The site on the crossover junction endodeoxyribonuclease RuvC posed a mixed chemical problem. Strands, helices and loops brought greasy side chains close to hydroxyls and charges, and a binder covering such a surface has to bury the former while compensating the latter for the water they lose. The binder here was a 125-residue nanobody (VHH), and its variants were each compared with the running best. Every structure was computed, and every verdict on binding was a prediction from a modelled interface, not a measurement.

Target sequence: MVGTGYGLIEPVPAGVVVLDSGVISTSADLPLETRIHWIYDAVRRVLEAHTPTMLVLEDLYAEYRFPRTALLMAHARGVICLAARQCDVTVLALAPAEVKRAVAANGAASKHQVQHSVRRLLKLDALPTPSHVADALALALTGFSRLGGRLT

Starting nanobody: QVQLQESGGGLVQAGGSLRLSCTTSGFTSNLYTISWFRQAPGEEREFVGAITVGGGKTQYADSVEGRFTISRDNAKNTFYLQMNSLKTEDTAVYYCARDNSPIIMRVYARDYAVWGQGTQVTVSS

A model of the two together, with the target as the first chain:
Amino acid sequence: MVGTGYGLIEPVPAGVVVLDSGVISTSADLPLETRIHWIYDAVRRVLEAHTPTMLVLEDLYAEYRFPRTALLMAHARGVICLAARQCDVTVLALAPAEVKRAVAANGAASKHQVQHSVRRLLKLDALPTPSHVADALALALTGFSRLGGRLT
Amino acid sequence: QVQLQESGGGLVQAGGSLRLSCTTSGFTSNLYTISWFRQAPGEEREFVGAITVGGGKTQYADSVEGRFTISRDNAKNTFYLQMNSLKTEDTAVYYCARDNSPIIMRVYARDYAVWGQGTQVTVSS
């Protein structure tokens, strides 16, 4: 029930820059239909404002060991995919090991190693925080690499 | 017009505690996010933490996790930053900022249009 990070990156001649980043979180005390409505609206607004070519998600079944948590995340992923489809944005799902390999050259990289790699690749002044933001930026960088982008 | 006012800053010794307040006013939706940022001299404003009013959730920067707590007054117009176990590195001007999203806590200061004037927190050794 911790929030979900998001990050939006854009290639520029000098590399890749962050356009927007943050954490999306809803209360477990709210009805499911309210939570997914707000998640959908938030994602839709980001996609409409920035018109990205791709939305990158973490592969659901690769991460979750707790069935109730996995079910809640599946509902959120569903409305995210719906928003992407309605905005004609391509969705790419990635396993955590793929992301770690792409940004840290190590499929078993630690959280700290991923944060340092993200800071270096995006030329940030400080480690991205909270860690959900770092994870989201790593996903975006991996998606950029998959489209043929260079991570340096 | 939405307005924010911080208060509660001051001088405190390392290891001590301080509670900041952010009071919001103006004609707006009651579904928004309040974020705390801080700025040391010569530095950019740094994300400290946020609370969503619509979702009732909090998030914190890694450097303050476990030491700082954001809460809301029952009257709904005042938010608090409780700062415990303060370190000299926490010395900064603290700002609150408001975003109209009920569930997004943006972590970069440039994404916020509505700010308070700031309150100085000084942590002495």
């Amino acid at each position: 029930m911790v929030g979900t990070g998001y990050g939006l990156i854009e290639p520029v001649p000098a590399g890749v820059v962050v356009l927007d980043s943050g954490v999306i979180s809803t209360s477990a005390d709210l009805p499911l239909e309210t939570r997914i409505h707000w998640i959908y609206d938030a994602v839709r607004r980001v996609l409409e404002a920035h018109t990205p070519t791709m939305l990158v998600l973490e592969d659901l079944y690769a991460e979750y060991r707790f069935p109730r948590t996995a079910l809640l995340m599946a509902h959120a992923r569903g409305v995210i995919c719906l928003a992407a489809r309605q905005c004609d944005v391509t969705v790419l799902a990635l396993a955590p090991a793929e992301v770690k390999r792409a940004v840290a050259a190590n499929g078993a990289a630690s959280k700290h190693q991923v944060q340092h790699s993200v800071r270096r690749l995006l030329k940030l002044d400080a480690l991205p925080t909270p860690s959900h933001v770092a994870d989201a930026l790593a996903l975006a960088l991996t998606g950029f690499s998959r489209l043929g982008g260079r991570l340096t | 017009q939405v307005q924010l006012q911080e208060s509660g800053g001051g001088l405190v010794q390392a290891g001590g505690s301080l509670r900041l307040s952010c009071t919001t006013s103006g004609f707006t939706s009651n579904l928004y996010t309040i974020s705390w940022f801080r700025q040391a001299p010569g530095e950019e404003r740094e994300f400290v933490g946020a609370i969503t009013v619509g979702g009732g959730k909090t998030q914190y920067a890694d450097s303050v996790e476990g030491r700082f707590t954001i809460s809301r007054d029952n009257a709904k117009n005042t938010f608090y930053l409780q700062m415990n176990s303060l370190k000299t590195e926490d010395t900064a001007v603290y700002y609150c900022a408001r975003d109209n999203s009920p569930i997004i806590m943006r972590v970069y200061a440039r994404d916020y249009a509505v700010w308070g004037q700031g309150t100085q927190v000084t942590v002495s050794s």

Residues are numbered sequentially along each chain, not by an antibody convention, and CDR1 to CDR3 are the nanobody's variable loops.

## Trial 1: M105Q

Upon the M105Q replacement, the complex was predicted to form less readily. A flexible, nonpolar methionine in CDR3 became a polar amide of similar length. Neither the start nor the variant could be placed reliably on RuvC, so no contact explained the decline.

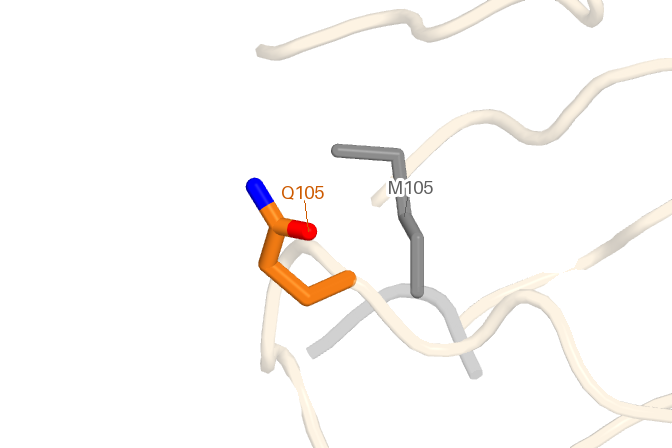
M105Q, with the old binder laid onto the new pose and no target residue near enough to draw; close-ups show old side chains in gray, new ones in orange and target residues in blue. Dashes in these pictures mark polar contacts in a single prediction; the text follows the consensus of the predictions, so the two can differ.

## Trial 2: T52V+K57R

According to the prediction, the T52V+K57R variant bound the target worse than the running best, still the start. In CDR2, position 52 traded a hydroxyl for a methyl group, while position 57 stayed long and positive. The pose remained uncertain, and the effects of the two replacements could not be separated.

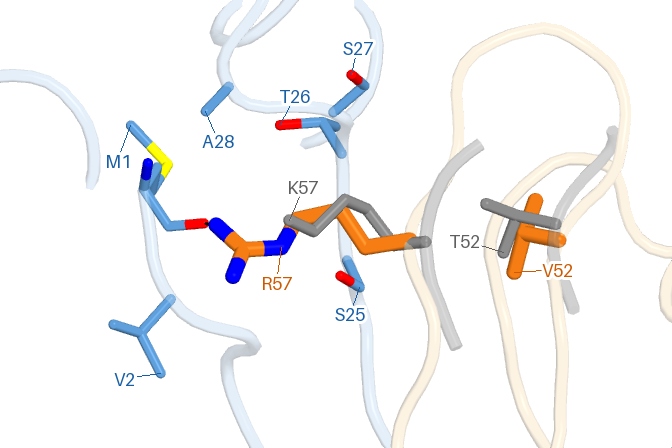
T52V+K57R, with target residues including Ser25, Thr26 and Ser27.

## Trial 3: M105F+R106S

The prediction marked M105F+R106S as probably a worse binder. CDR3 gained an aromatic ring and lost the positive charge next to it. Without a dependable pose, either replacement could have been responsible, or one could have masked a benefit from the other.

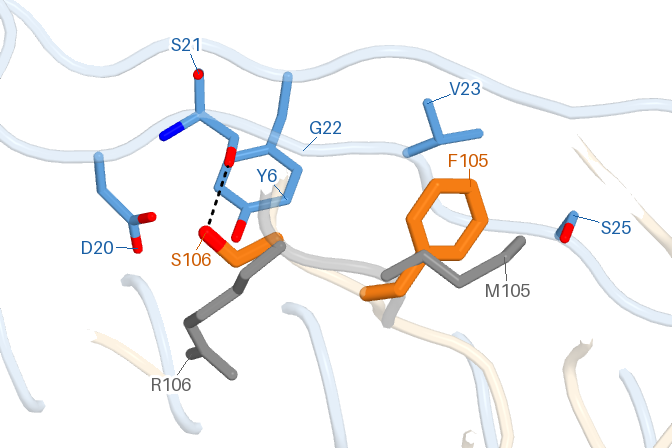
M105F+R106S, with target residues including Tyr6, Asp20 and Val23.

## Trial 4: R106N+V107S

R106N+V107S seemed to diminish predicted affinity. Smaller, neutral polar side chains took the place of a charge and a branched hydrophobic group in CDR3. Again, the modelled placement was too uncertain to say which loss mattered.

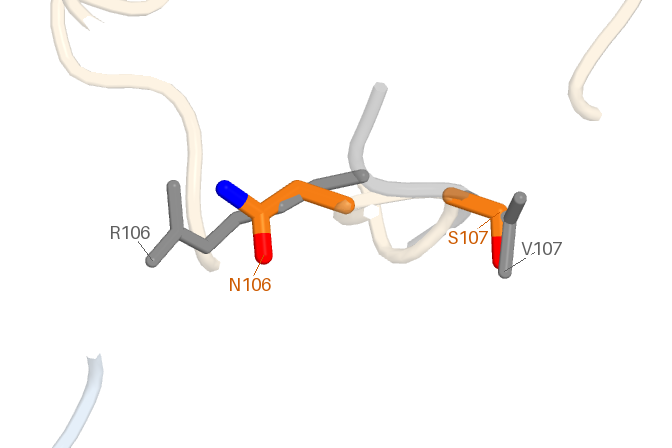
R106N+V107S, with the old binder laid onto the new pose and no target residue close enough to show.

## Trial 5: G55S+Y108N

With G55S+Y108N in place, the target was predicted to be engaged worse than by the running best. Serine restricted the backbone freedom that glycine had allowed in CDR2, and asparagine removed an aromatic surface from CDR3. Both were plausible costs, but no trustworthy contacts supported either.

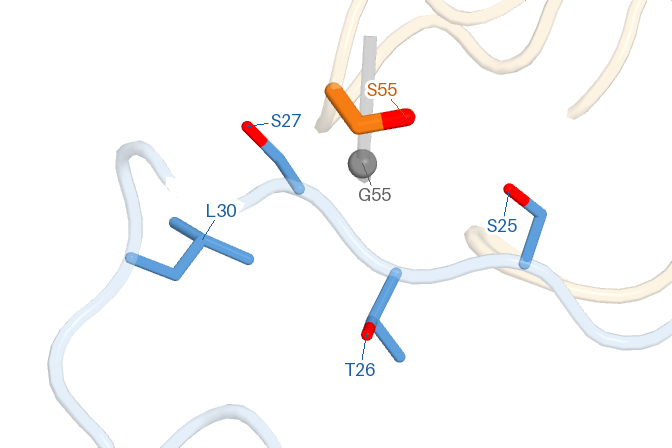
G55S, with target residues Ser25, Thr26, Ser27 and Leu30.

## Trial 6: I104W

In the I104W variant, the computed interaction with the target was weakened. This CDR3 position stayed hydrophobic but became much bulkier, which suggested a size limit, although no settled pose showed one. The start remained the running best.

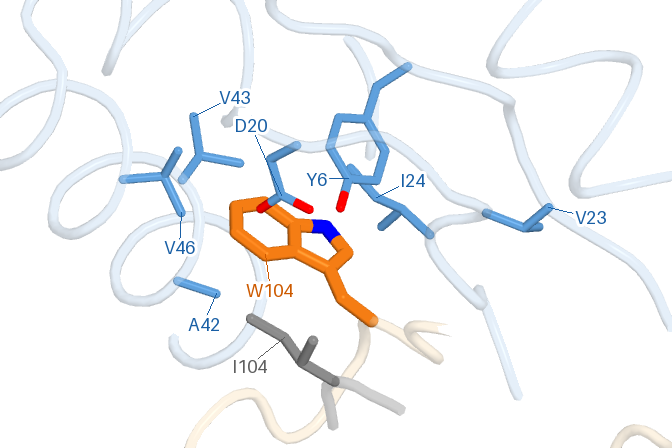
I104W, with target residues including Tyr6, Ile24, Ala42 and Val46.

## Trial 7: K57S

Upon the K57S replacement, the complex was predicted to form more readily. With Lys57 the nanobody had lacked a reliable pose. It now had one, in which Ser57 of CDR2 lay against the target's strand residue Ser25 and hydrogen-bonded to it. A short hydroxyl side chain probably suited this close approach better than a long cation did. K57S was carried forward.

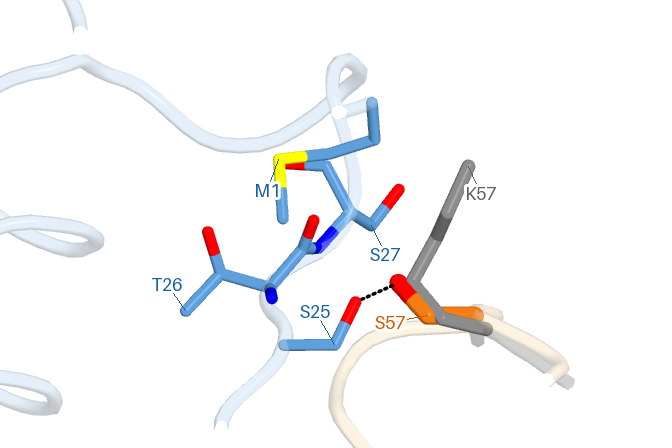
K57S, with target residues Met1, Ser25, Thr26 and Ser27.

## Trial 8: R106N

According to the prediction, the R106N variant bound the target far worse than the running best. Arg106 in CDR3 had formed a salt bridge with the target's Asp20, and with asparagine there the nanobody could no longer be placed with confidence. A short neutral amide offers neither arginine's reach nor its charge, and this design may have depended on both. Trials 3 and 4, which also removed Arg106, were consistent with that reading. The arginine was kept.

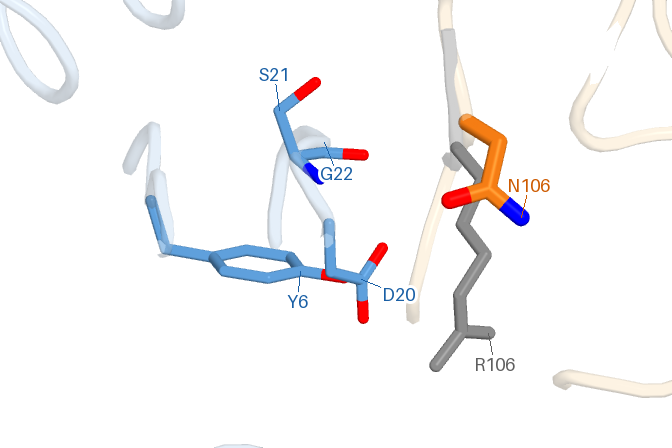
R106N, with target residues Tyr6, Asp20, Ser21 and Gly22.

## Trial 9: M105Y+D111L

The prediction marked M105Y+D111L as probably a better binder. In CDR3, Tyr105 kept the backbone hydrogen bond that methionine had made with the target's Val23 and added packing against that residue. The binder's Asp111 had held a negative charge near the target's Asp20, whereas Leu111 rested against Asp20 and Ser21.

Relief of charge repulsion and better packing were both reasonable explanations, and neither was isolated. Elsewhere, the binder's Thr52, Ile104 and Arg106 gained contacts with the target's Ser25, Ile24 and Tyr6, respectively, while framework packing against the target's Thr129 and Pro130 was lost. Both replacements joined the running best.

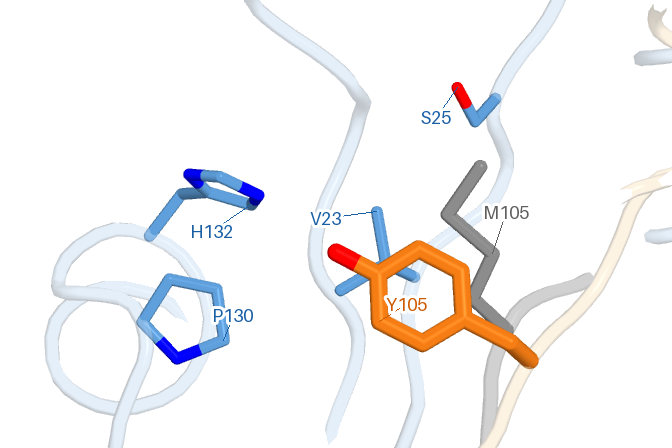
M105Y, with target residues Val23, Ser25, Pro130 and His132.

## Trial 10: I104L+Y105F

I104L+Y105F seemed to enhance predicted affinity greatly. Yet these CDR3 positions kept their partners. Leu104, like isoleucine, sat against the target's Tyr6, Ile24 and Ala42, and Phe105, like tyrosine, met the target's Val23 through packing and a backbone hydrogen bond. Moving a branch point and removing a hydroxyl may have refined the fit, but the local contacts did not explain the size of the gain.

Farther away, the binder's Phe47 and Ala61 regained the target's Pro130 and Thr129, and its Gln59 hydrogen-bonded to the target's Ser25. The binder's Arg106 lost its bonds to the target's Tyr6 and Asp20, so the salt bridge was apparently dispensable in this setting. Both replacements were carried forward.

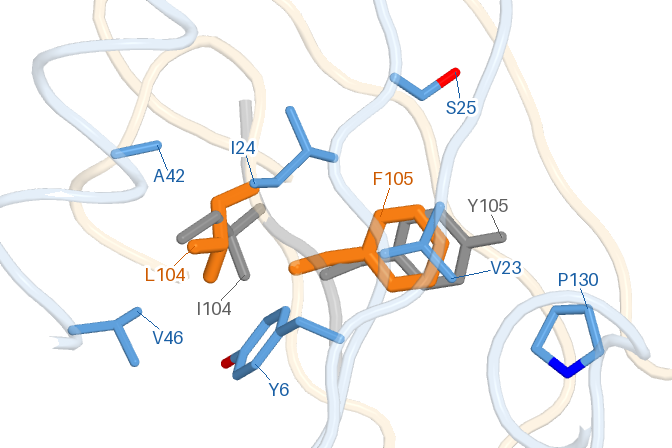
I104L+Y105F, with target residues including Tyr6, Val23, Ile24 and Ala42.

## Trial 11: I103L

With I103L in place, the target was predicted to be engaged far worse than by the running best. Ile103 in CDR3 had nestled between the target's Ile24 and Thr26 and its helix residues Trp38, Ile39 and Ala42, while pairing with the backbone of its Ser25. Leu103 touched only the target's Trp38, Asp41 and Ala42 and lost that pairing. Hydrogen bonds from the binder's Thr52 and Gly55 disappeared too.

Isoleucine branches closer to the backbone than leucine does, and that shape probably let it meet strand and helix together. The same swap had been part of a large gain at position 104, a reminder that how conservative a replacement is depends on its surroundings.

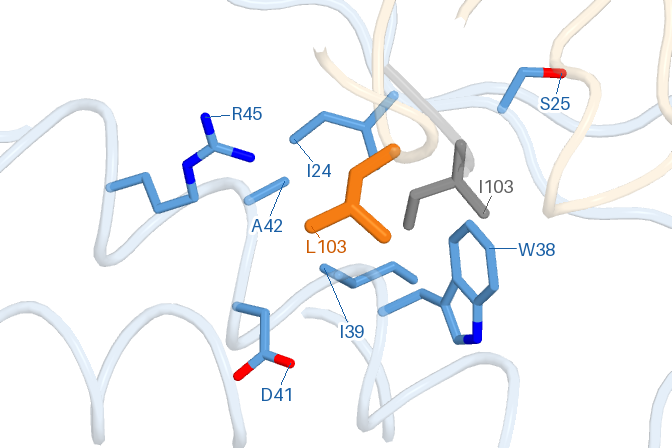
I103L, with target residues including Ile24, Ser25, Trp38, Asp41 and Ala42.

## Trial 12: R110K

In the R110K variant, the modelled interaction with the target was weakened. Arg110 in CDR3 had hydrogen-bonded to the backbone of the target's Val18 and Leu19, whereas lysine only grazed Val18. Since the charge was unchanged, the likely loss was arginine's broad array of hydrogen-bond donors. Arg110 stayed.

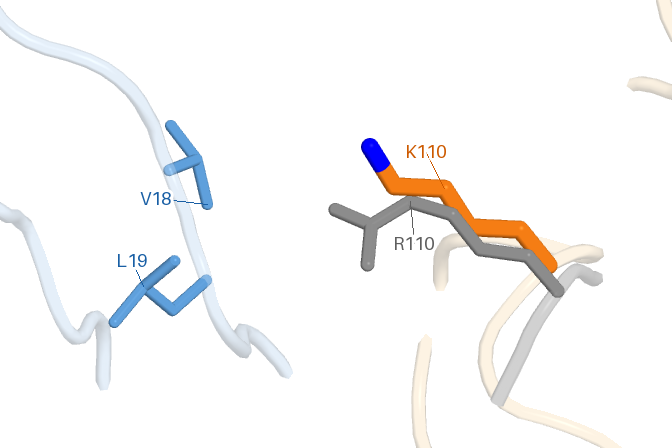
R110K, with target residues Val18 and Leu19.

## Trial 13: G54K

Upon the G54K replacement, the complex was predicted to form less readily. Gly54 in CDR2 had lightly brushed the target's Leu30 and Trp38, and lysine managed only a faint contact with Trp38. Meanwhile, the binder's Thr52, Gly55 and Gln59 lost their hydrogen bonds to the target's Ser25 or Ser27. Glycine may have permitted a loop shape that kept those neighbours aligned, and it was retained.

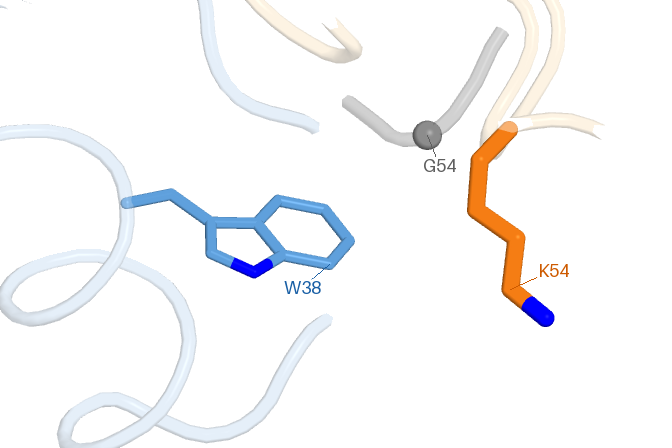
G54K, with target residue Trp38.

## Trial 14: P102N

According to the prediction, the P102N variant bound the target worse than the running best. Both proline and asparagine leaned on the target's Trp38, so that contact did not explain the result. However, the binder's Thr52, Leu104 and Arg110 lost contacts with the target's Ser25, Ala42 and Leu19, respectively. Proline's ring may have helped hold CDR3 in shape, and it stayed.

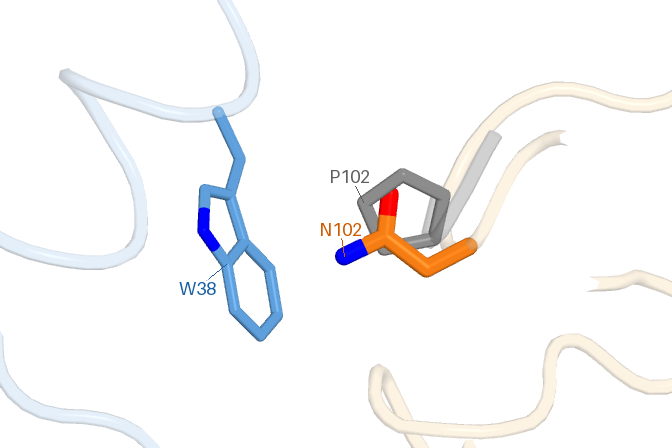
P102N, with target residue Trp38.

## Trial 15: F105N

The prediction marked F105N as probably a far worse binder. Phe105 had lain against the target's Val23 and paired with its backbone. Asn105 instead bonded to the backbone of the target's Thr129 and touched its Pro130. The pose shifted, with the binder's Leu104 taking over the Val23 pairing and CDR2 losing hydrogen bonds. Asparagine can make the same backbone bond as phenylalanine, so the nonpolar ring had probably helped keep the loop in register. The running best was unchanged.

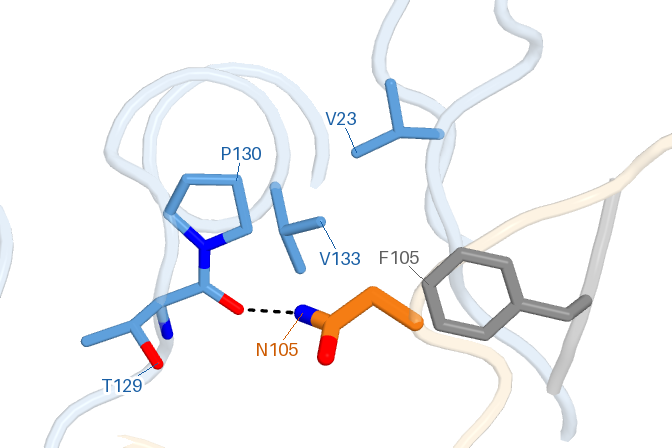
F105N, with the old binder laid onto the new pose and target residues Val23, Thr129, Pro130 and Val133.

## Trial 16: T52P+I103D

T52P+I103D seemed to diminish predicted affinity greatly. Thr52 in CDR2 had hydrogen-bonded to the backbone of the target's Ser25, which proline, lacking a donor, hardly reached. Asp103 in CDR3 kept the backbone pairing with Ser25 and the contact with the target's Trp38, and it gained a salt bridge to the target's Arg45. It gave up, however, the packing against the target's Ile24, Thr26, Ile39 and Ala42. An ion pair was probably poor compensation for that burial, though neither replacement was tested alone. Neither was kept.

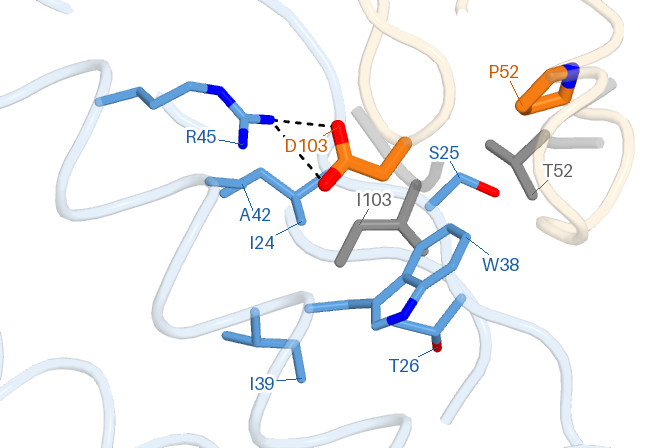
T52P+I103D, with target residues including Ile24, Ser25, Trp38 and Arg45.

## What the predictions favored

The overall best was the trial 10 design, predicted to bind far better than the start and modelled with a confident interface. It differed from the start by K57S+I104L+M105F+D111L.

Final nanobody: QVQLQESGGGLVQAGGSLRLSCTTSGFTSNLYTISWFRQAPGEEREFVGAITVGGGSTQYADSVEGRFTISRDNAKNTFYLQMNSLKTEDTAVYYCARDNSPILFRVYARLYAVWGQGTQVTVSS

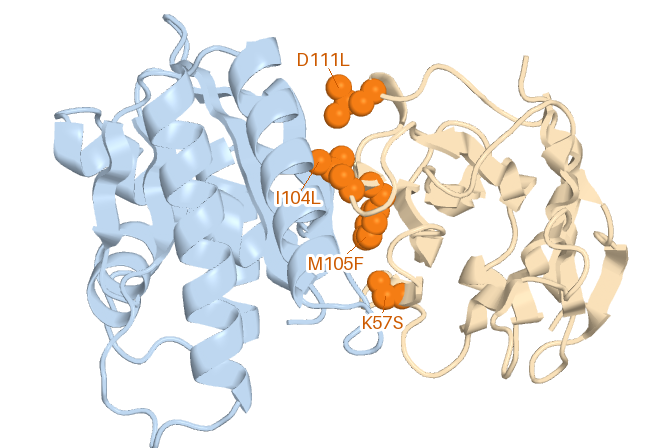
The whole final complex, with the target in pale blue, the binder in pale orange and side chains that differ from the start as orange spheres.

The predictions favored a binder that followed the target's backbone. The binder's Val107, Phe105 and Ile103 paired with the target's strand residues Ser21, Val23 and Ser25, and its Gly55 continued the pattern at the target's Ser27. The preferred CDR3 side chains were nonpolar and particular in shape: proline at 102, isoleucine at 103 between strand and helix, a medium aliphatic residue at 104 and an aromatic ring at 105.

Around that core, the models favored a compact CDR2, with glycine at 54 and with Thr52, Ser57 and Gln59 hydrogen-bonding to the target's Ser25. The best design also used arginine at 110 to reach the target's backbone and an uncharged residue at 111 beside the target's Asp20. Arg106 appeared worth keeping, although its salt bridge was a poor guide, being absent from the best design and present in several worse ones.

The predictions argued against long cations at binder positions 54 and 57, tryptophan at 104 and polar amides at 105. They also disfavored apparently mild replacements, such as leucine at 103 or lysine at 110, that gave up hydrogen bonds to the target's backbone.